The target is Pre-mRNA-splicing factor ISY1 homolog.

Target sequence: MPHSQERRPFLASECNELPKAEKWRRQIISEISKKVAQIQNAGLGEFKIRDLNDEINKLLREKGHWEVRIKELGGPDYRVRI

Starting nanobody, numbered sequentially rather than by an antibody scheme: EVKLVESGGGLVQPGGSLRLSCAASGSISSLLKVGWYRQTPGKQRDLVADILSFGIINYGDSVKGRFTISRDNTKNTVYLQMNSLKPEDTAVYYCYGDSLHYGAYWGQGTQVTVSS

Computed backbone of the complex, before any changes:
Amino acid sequence: MPHSQERRPFLASECNELPKAEKWRRQIISEISKKVAQIQNAGLGEFKIRDLNDEINKLLREKGHWEVRIKELGGPDYRVRI
Amino acid sequence: EVKLVESGGGLVQPGGSLRLSCAASGSISSLLKVGWYRQTPGKQRDLVADILSFGIINYGDSVKGRFTISRDNTKNTVYLQMNSLKPEDTAVYYCYGDSLHYGAYWGQGTQVTVSS
Repeated sequence: MPHSQERRPFLASECNELPKAEKWRRQIISEISKKVAQIQNAGLGEFKIRDLNDEINKLLREKGHWEVRIKELGGPDYRVRI
Repeated sequence: EVKLVESGGGLVQPGGSLRLSCAASGSISSLLKVGWYRQTPGKQRDLVADILSFGIINYGDSVKGRFTISRDNTKNTVYLQMNSLKPEDTAVYYCYGDSLHYGAYWGQGTQVTVSS
């Protein structure tokens, strides 16, 4: 049975493998993309929009932590793109 | 890719107003989020205000009601209108954007000094 259900570590510092850190970053991006699509749906109440916005901002902060870790592991510097 | 250049900083008296501009060299509409952070010496950058691509705006608690963020996609510019300025608002103000897939972009910063 494939082991496809590994949980994203709470602390990015616990991940020491660049390919895994990149995978976790992509997972966060996928989560954000789903919530952005939800927030754009017509008919949402103000409280749901606020909840989604809060979730998106939390995920953006978490994505930032993984981007720092990716740089530490020798990957690209996503936090300063030009 | 996007370059961000701030302008409009300066010295202002308490209670005064100042308007910051952030001009983008690429399409600002391609960014998921654009906004402003500020930093005082020895402290981390604090959120001032941001605006998401679909129009939702967030403010830091200390500036809500006094500052207004807006965006003009046709001019590729983000504005921060700062009213009722206090000495505590003294900081370097940074424009930033987050492209989601390609990371974050930061301006070089513009100094705002509120002094009697």

All structures and binding effects described here were computed, not measured.

In terms of predicted binding, Lys33Arg in CDR1 with Gly103Leu in CDR3 was a step backward from the starting nanobody, the first incumbent. Lys33 had hydrogen-bonded to target Asn57, while Gly103 had only grazed target Arg25, Tyr78 and Arg81. The variant could not be placed reliably on the target, so contacts could not explain the loss.

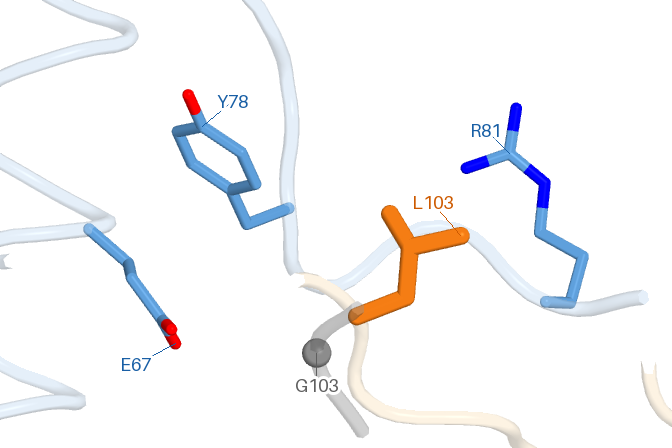
Gly103Leu is shown near target Glu67, Tyr78 and Arg81, with the old side chain gray, the new one orange and target residues blue. Each close-up shows one of several predicted models, with close polar atoms joined by dashes; some don't hold up in repeat predictions, and the text doesn't count them.

Lys33Leu with Tyr102Asp in CDR3 was worth a look, because it was predicted to impair binding. Leucine could not supply lysine's hydrogen bond to target Asn57, and aspartate put a negative charge where Tyr102 had made a backbone hydrogen bond to target Arg81. No dependable pose emerged to show which mattered.

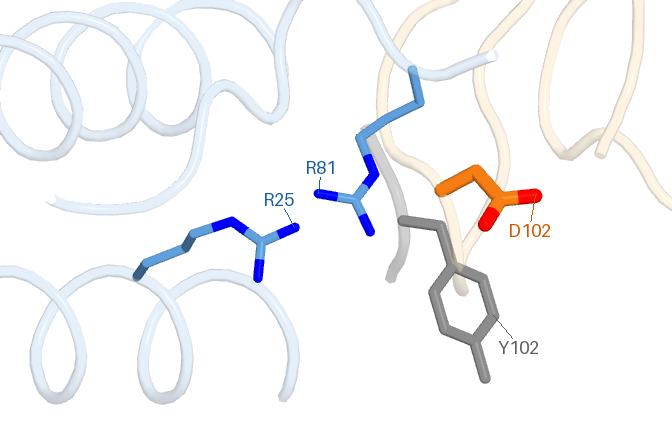
Tyr102Asp is laid onto the earlier design's pose, beside target Arg25 and Arg81.

Taken as a pair, Leu32Met in CDR1 and Gly103Ser were expected to bind less tightly than the incumbent. Leu32 had rested against target Leu60. Methionine is more flexible than leucine, and serine allows fewer backbone shapes than glycine, but the modelled complex was too uncertain to implicate either.

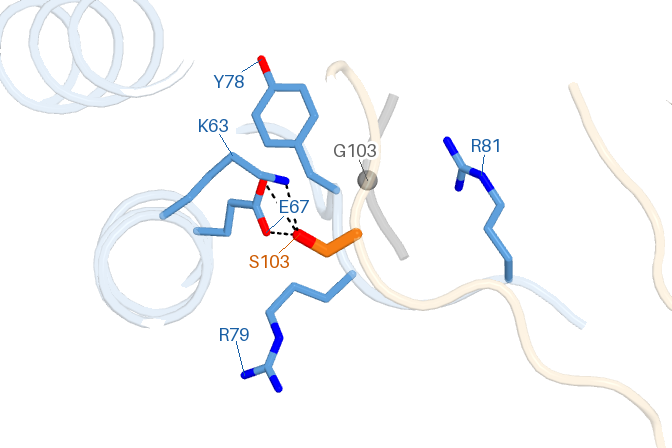
Gly103Ser is shown with target Lys63, Glu67, Tyr78, Arg79 and Arg81.

On the matter of Asp98Val, Leu100Phe and Tyr102Glu, all in CDR3, predicted binding suffered. Asp98 had formed a salt bridge with target Lys63, and Leu100 had nestled against target Ile29, Ile32 and Lys63. The mutations removed that acid, enlarged the leucine and charged position 102, but their new contacts could not be established.

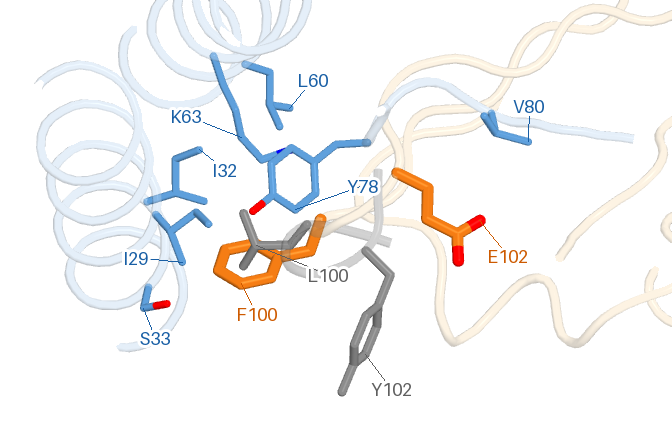
Leu100Phe and Tyr102Glu appear with target Ile29, Ile32, Lys63 and Tyr78.

For Leu100Ser, Gly103Leu and Tyr105Asn in CDR3, computed binding deteriorated relative to the incumbent. Small polar residues replaced both Leu100 and Tyr105, which had lain against target Arg81 and Ile82. Lost hydrophobic contact was a plausible cause, though no trustworthy pose supported it.

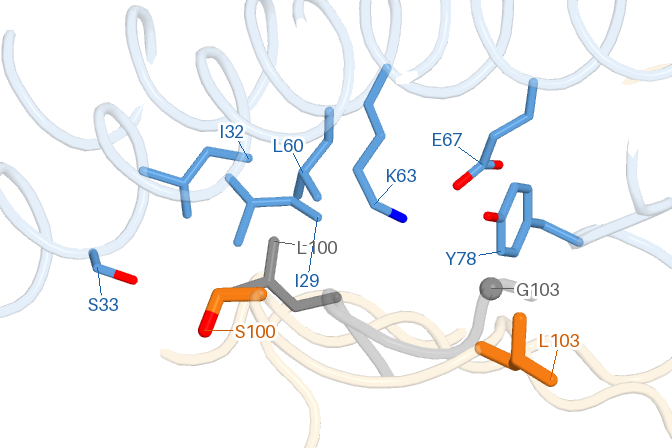
Leu100Ser and Gly103Leu appear with target Ile29, Ile32, Lys63 and Tyr78.

In terms of predicted binding, Tyr102Lys was neither a gain nor a loss. The backbone hydrogen bond to target Arg81 disappeared, and lysine only brushed target Arg25 and Tyr78. The aromatic ring therefore seemed dispensable. The starting nanobody remained the incumbent.

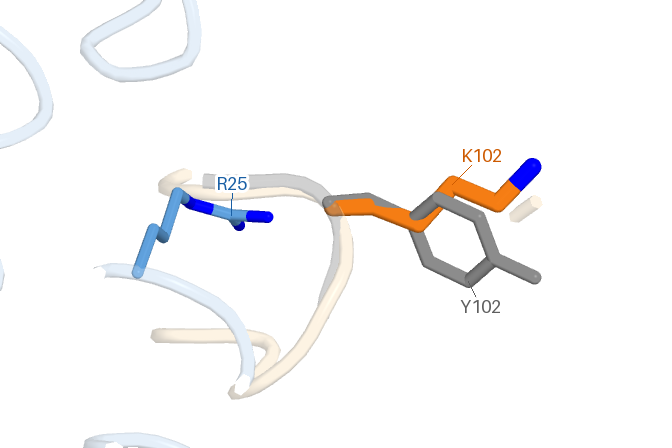
Tyr102Lys is shown beside target Arg25.

Leu52Met in CDR2, with Tyr102Lys and Ala104Ser in CDR3, deserved a look, because it greatly improved predicted binding. Leu52 had scarcely reached target Asn53 and Ile56, whereas the longer methionine settled against target Ile56. Ser104 kept alanine's backbone pairing with target Tyr78, exchanged Arg81 for Val80 as a backbone partner, and lost the packing against Arg79.

Since Tyr102Lys alone had been neutral, the gain probably involved Met52, Ser104 or both. All three mutations were carried forward in the new incumbent.

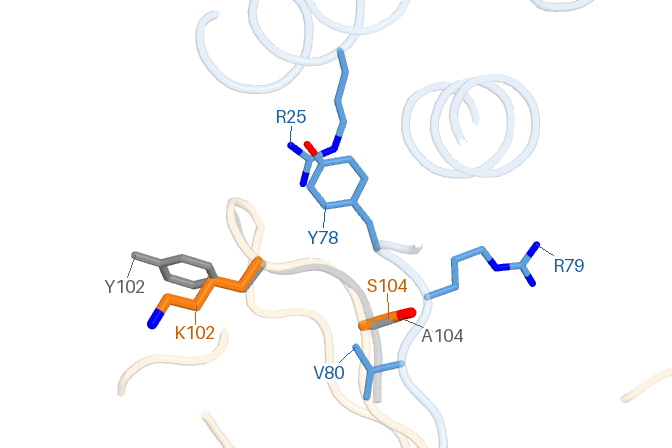
Ala104Ser and Tyr102Lys appear with target Arg25, Tyr78, Arg79 and Val80.

Taken together, Leu100Lys and Lys102Arg were expected to loosen binding. Lys100 still lay against target Ile29 and Ile32 and hydrogen-bonded to target Ser33, but it lost leucine's backbone hydrogen bonds to Arg25 and Lys63. Binder Ser99 picked up a backbone bond to Lys63, while binder His101 lost contact with Ile29. Arg102 stayed peripheral. A charge beside two isoleucines may have been costly.

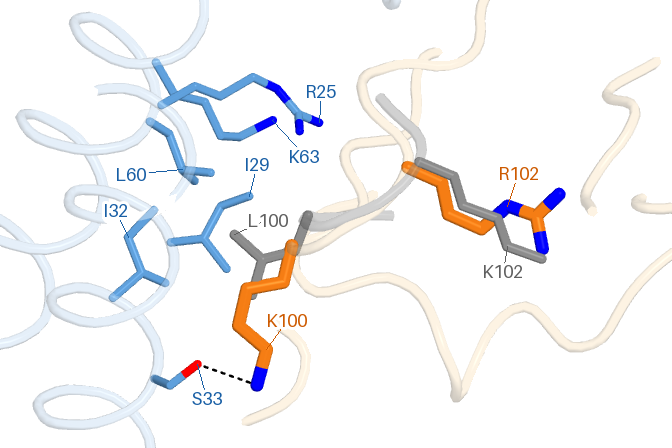
Leu100Lys and Lys102Arg appear with target Arg25, Ile29, Ile32, Ser33 and Lys63.

As for Lys102Arg alone, predicted binding was unaffected, and the incumbent stayed. Arginine, like lysine, only skimmed target Arg25 and Tyr78, and a new backbone pairing between binder Trp106 and target Val80 brought no evident benefit. This pointed to Leu100Lys as the liability in the preceding design.

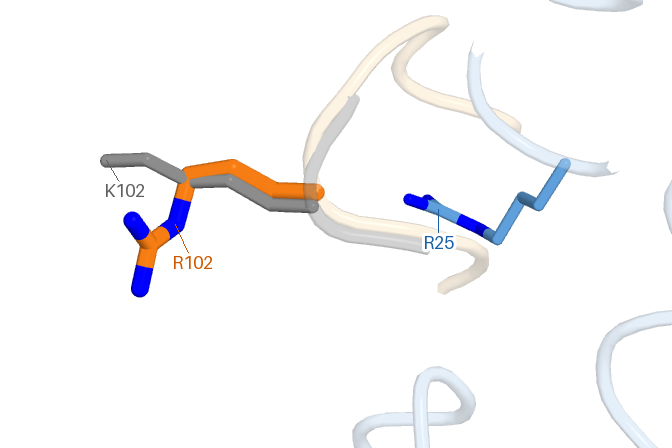
Lys102Arg is shown beside target Arg25.

From what the model said, Leu32Ala with Ile56Pro in CDR2 likely diminished binding greatly. Alanine fell short of target Leu60, which Leu32 had covered. Proline kept isoleucine's contact with target Asn53, although its ring may have strained the backbone. New packing of binder Met52 on Leu60 and binder Ser104 on target Arg79 did not compensate, and either mutation could have been responsible.

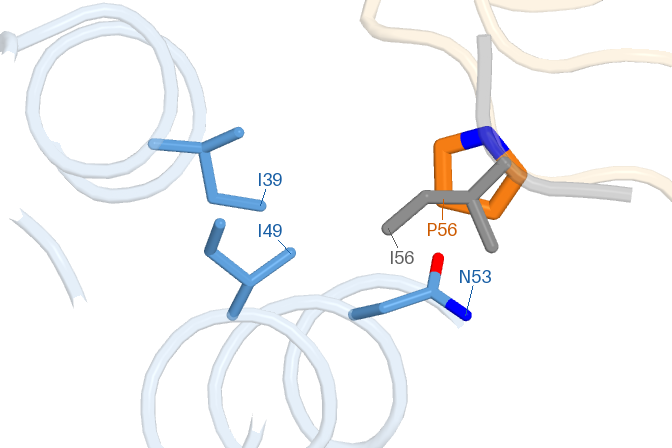
Binder Ile56Pro is shown with target Ile39, Ile49 and Asn53.

For Leu100Val, computed binding persisted unchanged relative to the incumbent. Valine preserved the packing against target Ile29, Ile32 and Lys63, along with the backbone hydrogen bonds to Arg25 and Lys63. This patch apparently accepted a smaller side chain that stayed aliphatic. With nothing gained, leucine was retained.

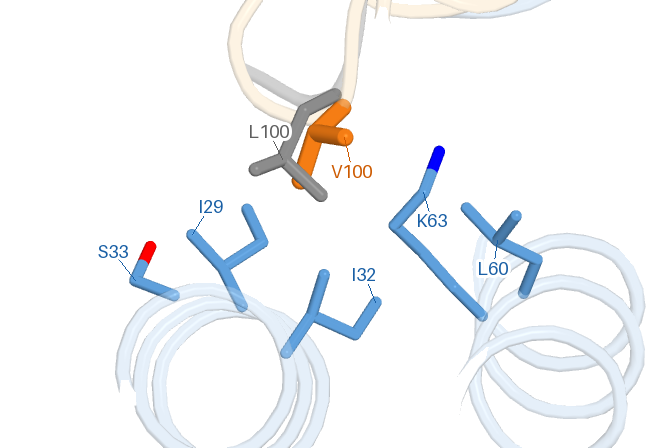
Leu100Val appears among target Ile29, Ile32, Ser33, Leu60 and Lys63.

In terms of predicted binding, Lys33Ser with Met52Trp was a large step backward. Serine lost the hydrogen bond to target Asn57 and hardly reached Leu60. Tryptophan spread beyond methionine's partner, target Ile56, onto Asn57 and Leu60, and binder Asn58 gained a hydrogen bond to target Arg50. These added contacts did not explain the decline; the bulky ring may have fitted poorly, but its effect was not isolated.

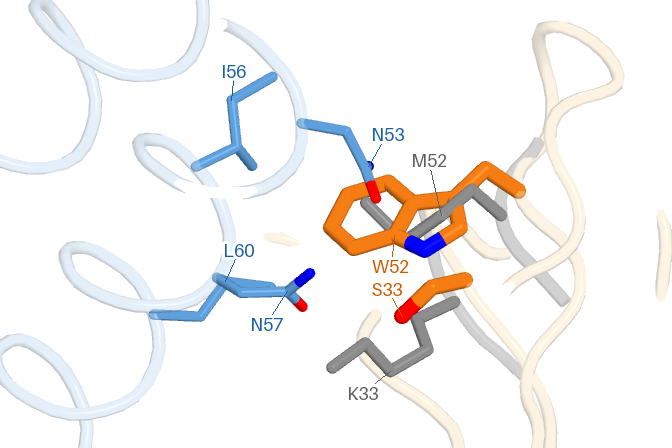
Met52Trp and Lys33Ser appear with target Asn53, Ile56, Asn57 and Leu60.

Phe54Tyr with Asn58Asp, both in CDR2, merited a look, because the pair improved predicted binding. Tyrosine kept phenylalanine's contacts with target Val36, Ile39 and Ile56, and added packing and a hydrogen bond to target Asn53. Position 58 went from marginal contact to none that lasted. A ring with a polar tip plausibly suited this hydrophobic patch with its polar rim, although Asp58 might also have contributed. Both mutations entered the incumbent.

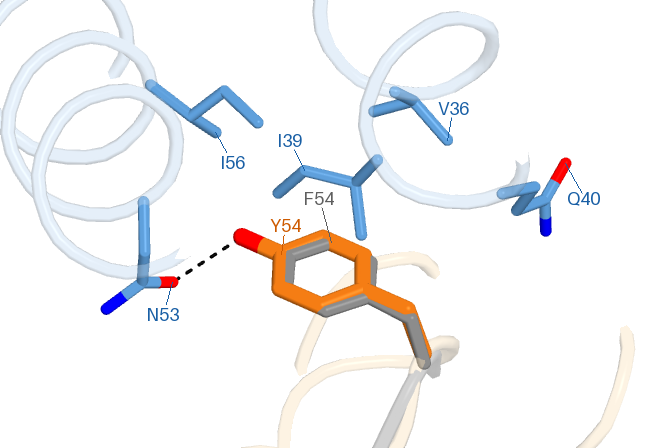
Phe54Tyr is shown with target Val36, Ile39, Gln40, Asn53 and Ile56.

Taken alone, the Asp98Leu variant was expected to bind more tightly than the incumbent, and replaced it. The salt bridge to target Lys63 gave way to packing against target Leu60. Elsewhere, binder Ser104 gained contact with target Arg79 and backbone pairing with Arg81, and framework Trp106 hydrogen-bonded to the Arg79 backbone, while binder Lys33 lost its bond to Asn57. Charged groups must shed water to pair, so the salt bridge may have been worth less than a hydrophobic contact.

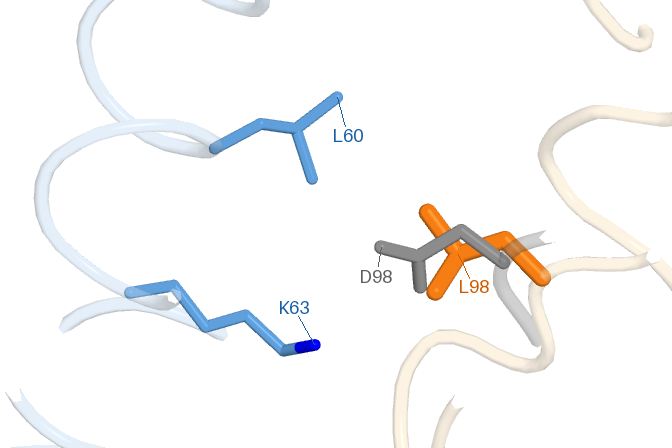
Asp98Leu is shown with target Leu60 and Lys63.

On the matter of binder mutations Tyr54Lys and Ile56Leu, predicted binding suffered badly. Lys54 lay against target Ile39 and Gln40, giving up tyrosine's contacts with target Val36, Asn53 and Ile56. Leu56 kept Asn53 and reached target Ile49. Binder Lys33 regained its bond to Asn57, and Met52 its contact with target Ile56. Losing the ring seemed the likelier cause, though the mutations were not separated.

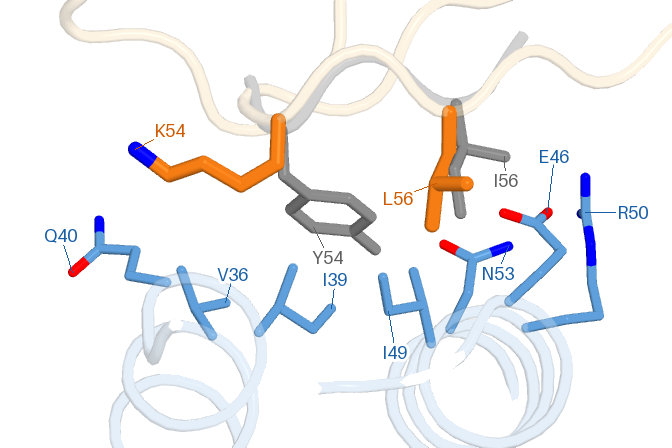
Tyr54Lys and Ile56Leu appear with target Val36, Ile39, Gln40, Ile49 and Asn53.

According to the model, Leu98Tyr with His101Trp in CDR3 likely diminished binding. Tyr98 still met target Leu60 and added a hydrogen bond to Lys63. Trp101 kept histidine's contacts with target Arg25 and Ile29 and extended to Arg26. However, binder Leu100 no longer leaned on Lys63, and Trp106 lost its hold on target Arg79 and Val80. The larger rings may have made their contacts at their neighbours' expense.

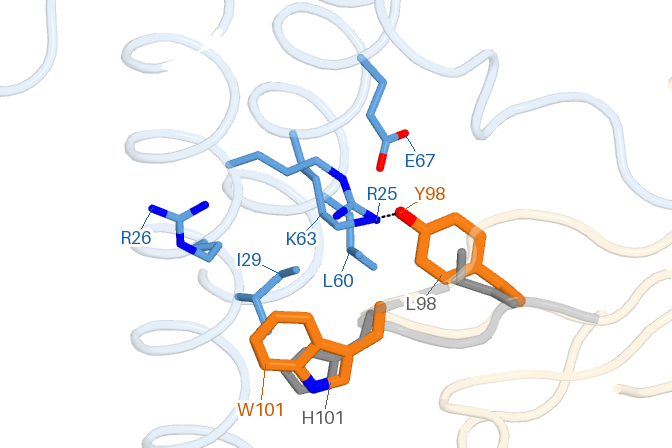
His101Trp and Leu98Tyr appear with target Arg25, Arg26, Ile29, Leu60 and Lys63.

For Leu32Gln, Tyr54Ile and Gly103Ile, computed binding deteriorated sharply. The nanobody adopted a different pose, in which neither Gln32 nor Ile54 held a stable contact and Ile103 only grazed target Val80 and Arg81. Leucine's contact with target Leu60 and tyrosine's with the patch around Val36 were both gone, but the rearrangement could not be traced to one mutation.

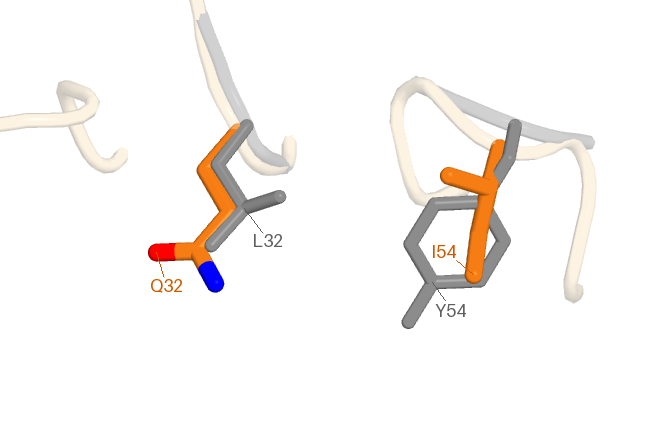
Tyr54Ile and Leu32Gln are shown with the old binder laid onto the new pose and no target residue close enough to draw.

In terms of predicted binding, binder Ile56Val was neither a gain nor a loss, and isoleucine stayed. Valine rested against target Asn53 just as isoleucine had, suggesting that the extra carbon contributed little.

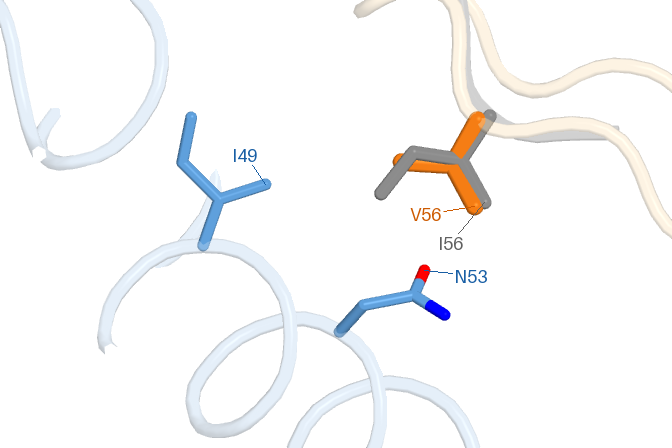
Binder Ile56Val is shown with target Ile49 and Asn53.

The best design overall carried Leu52Met, Phe54Tyr, Asn58Asp, Asp98Leu, Tyr102Lys and Ala104Ser. It was predicted to bind far better than the starting nanobody, through a confidently modelled interface.

Final sequence: EVKLVESGGGLVQPGGSLRLSCAASGSISSLLKVGWYRQTPGKQRDLVADIMSYGIIDYGDSVKGRFTISRDNTKNTVYLQMNSLKPEDTAVYYCYGLSLHKGSYWGQGTQVTVSS

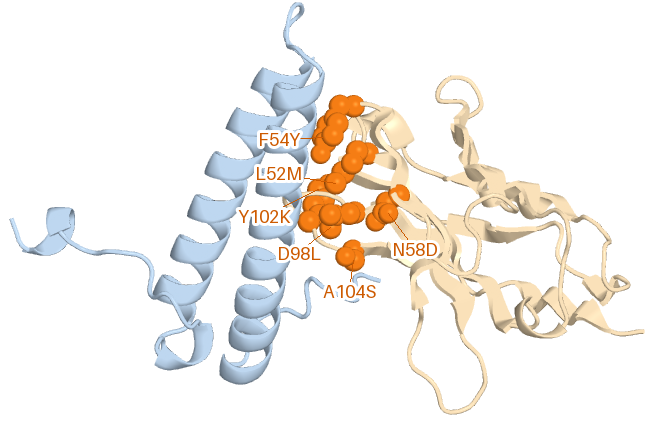
The whole final complex is shown with the target pale blue, the binder pale orange and side chains that differ from the start as orange spheres.

Against this target's helices, the predictions favored hydrophobic side chains of fitting size. These were tyrosine at binder position 54, covering target Val36, Ile39 and Ile56 while bonding to Asn53; leucines at 32 and 98 against target Leu60; and leucine or valine at 100 against target Ile29 and Ile32, with binder His101 alongside. Methionine at 52 belonged to a strongly favored combination, and binder position 56 accepted isoleucine or valine.

Along the target loop from Tyr78 to Ile82, the favored designs paired backbones through Ser104 and laid the aromatic Tyr105 and Trp106 against it. Position 102 was more permissive, tolerating tyrosine, lysine or arginine.

The predictions disfavored designs with lysine at 54 or 100, small or polar residues at 32, large rings at 52 or at 98 and 101, proline at 56, acids at 102, or replacements for Lys33 or Gly103. Most of these warnings came from combined mutations, so they apply less certainly to any one residue. Added contacts were no guarantee of better predicted binding, particularly when existing ones were lost in exchange.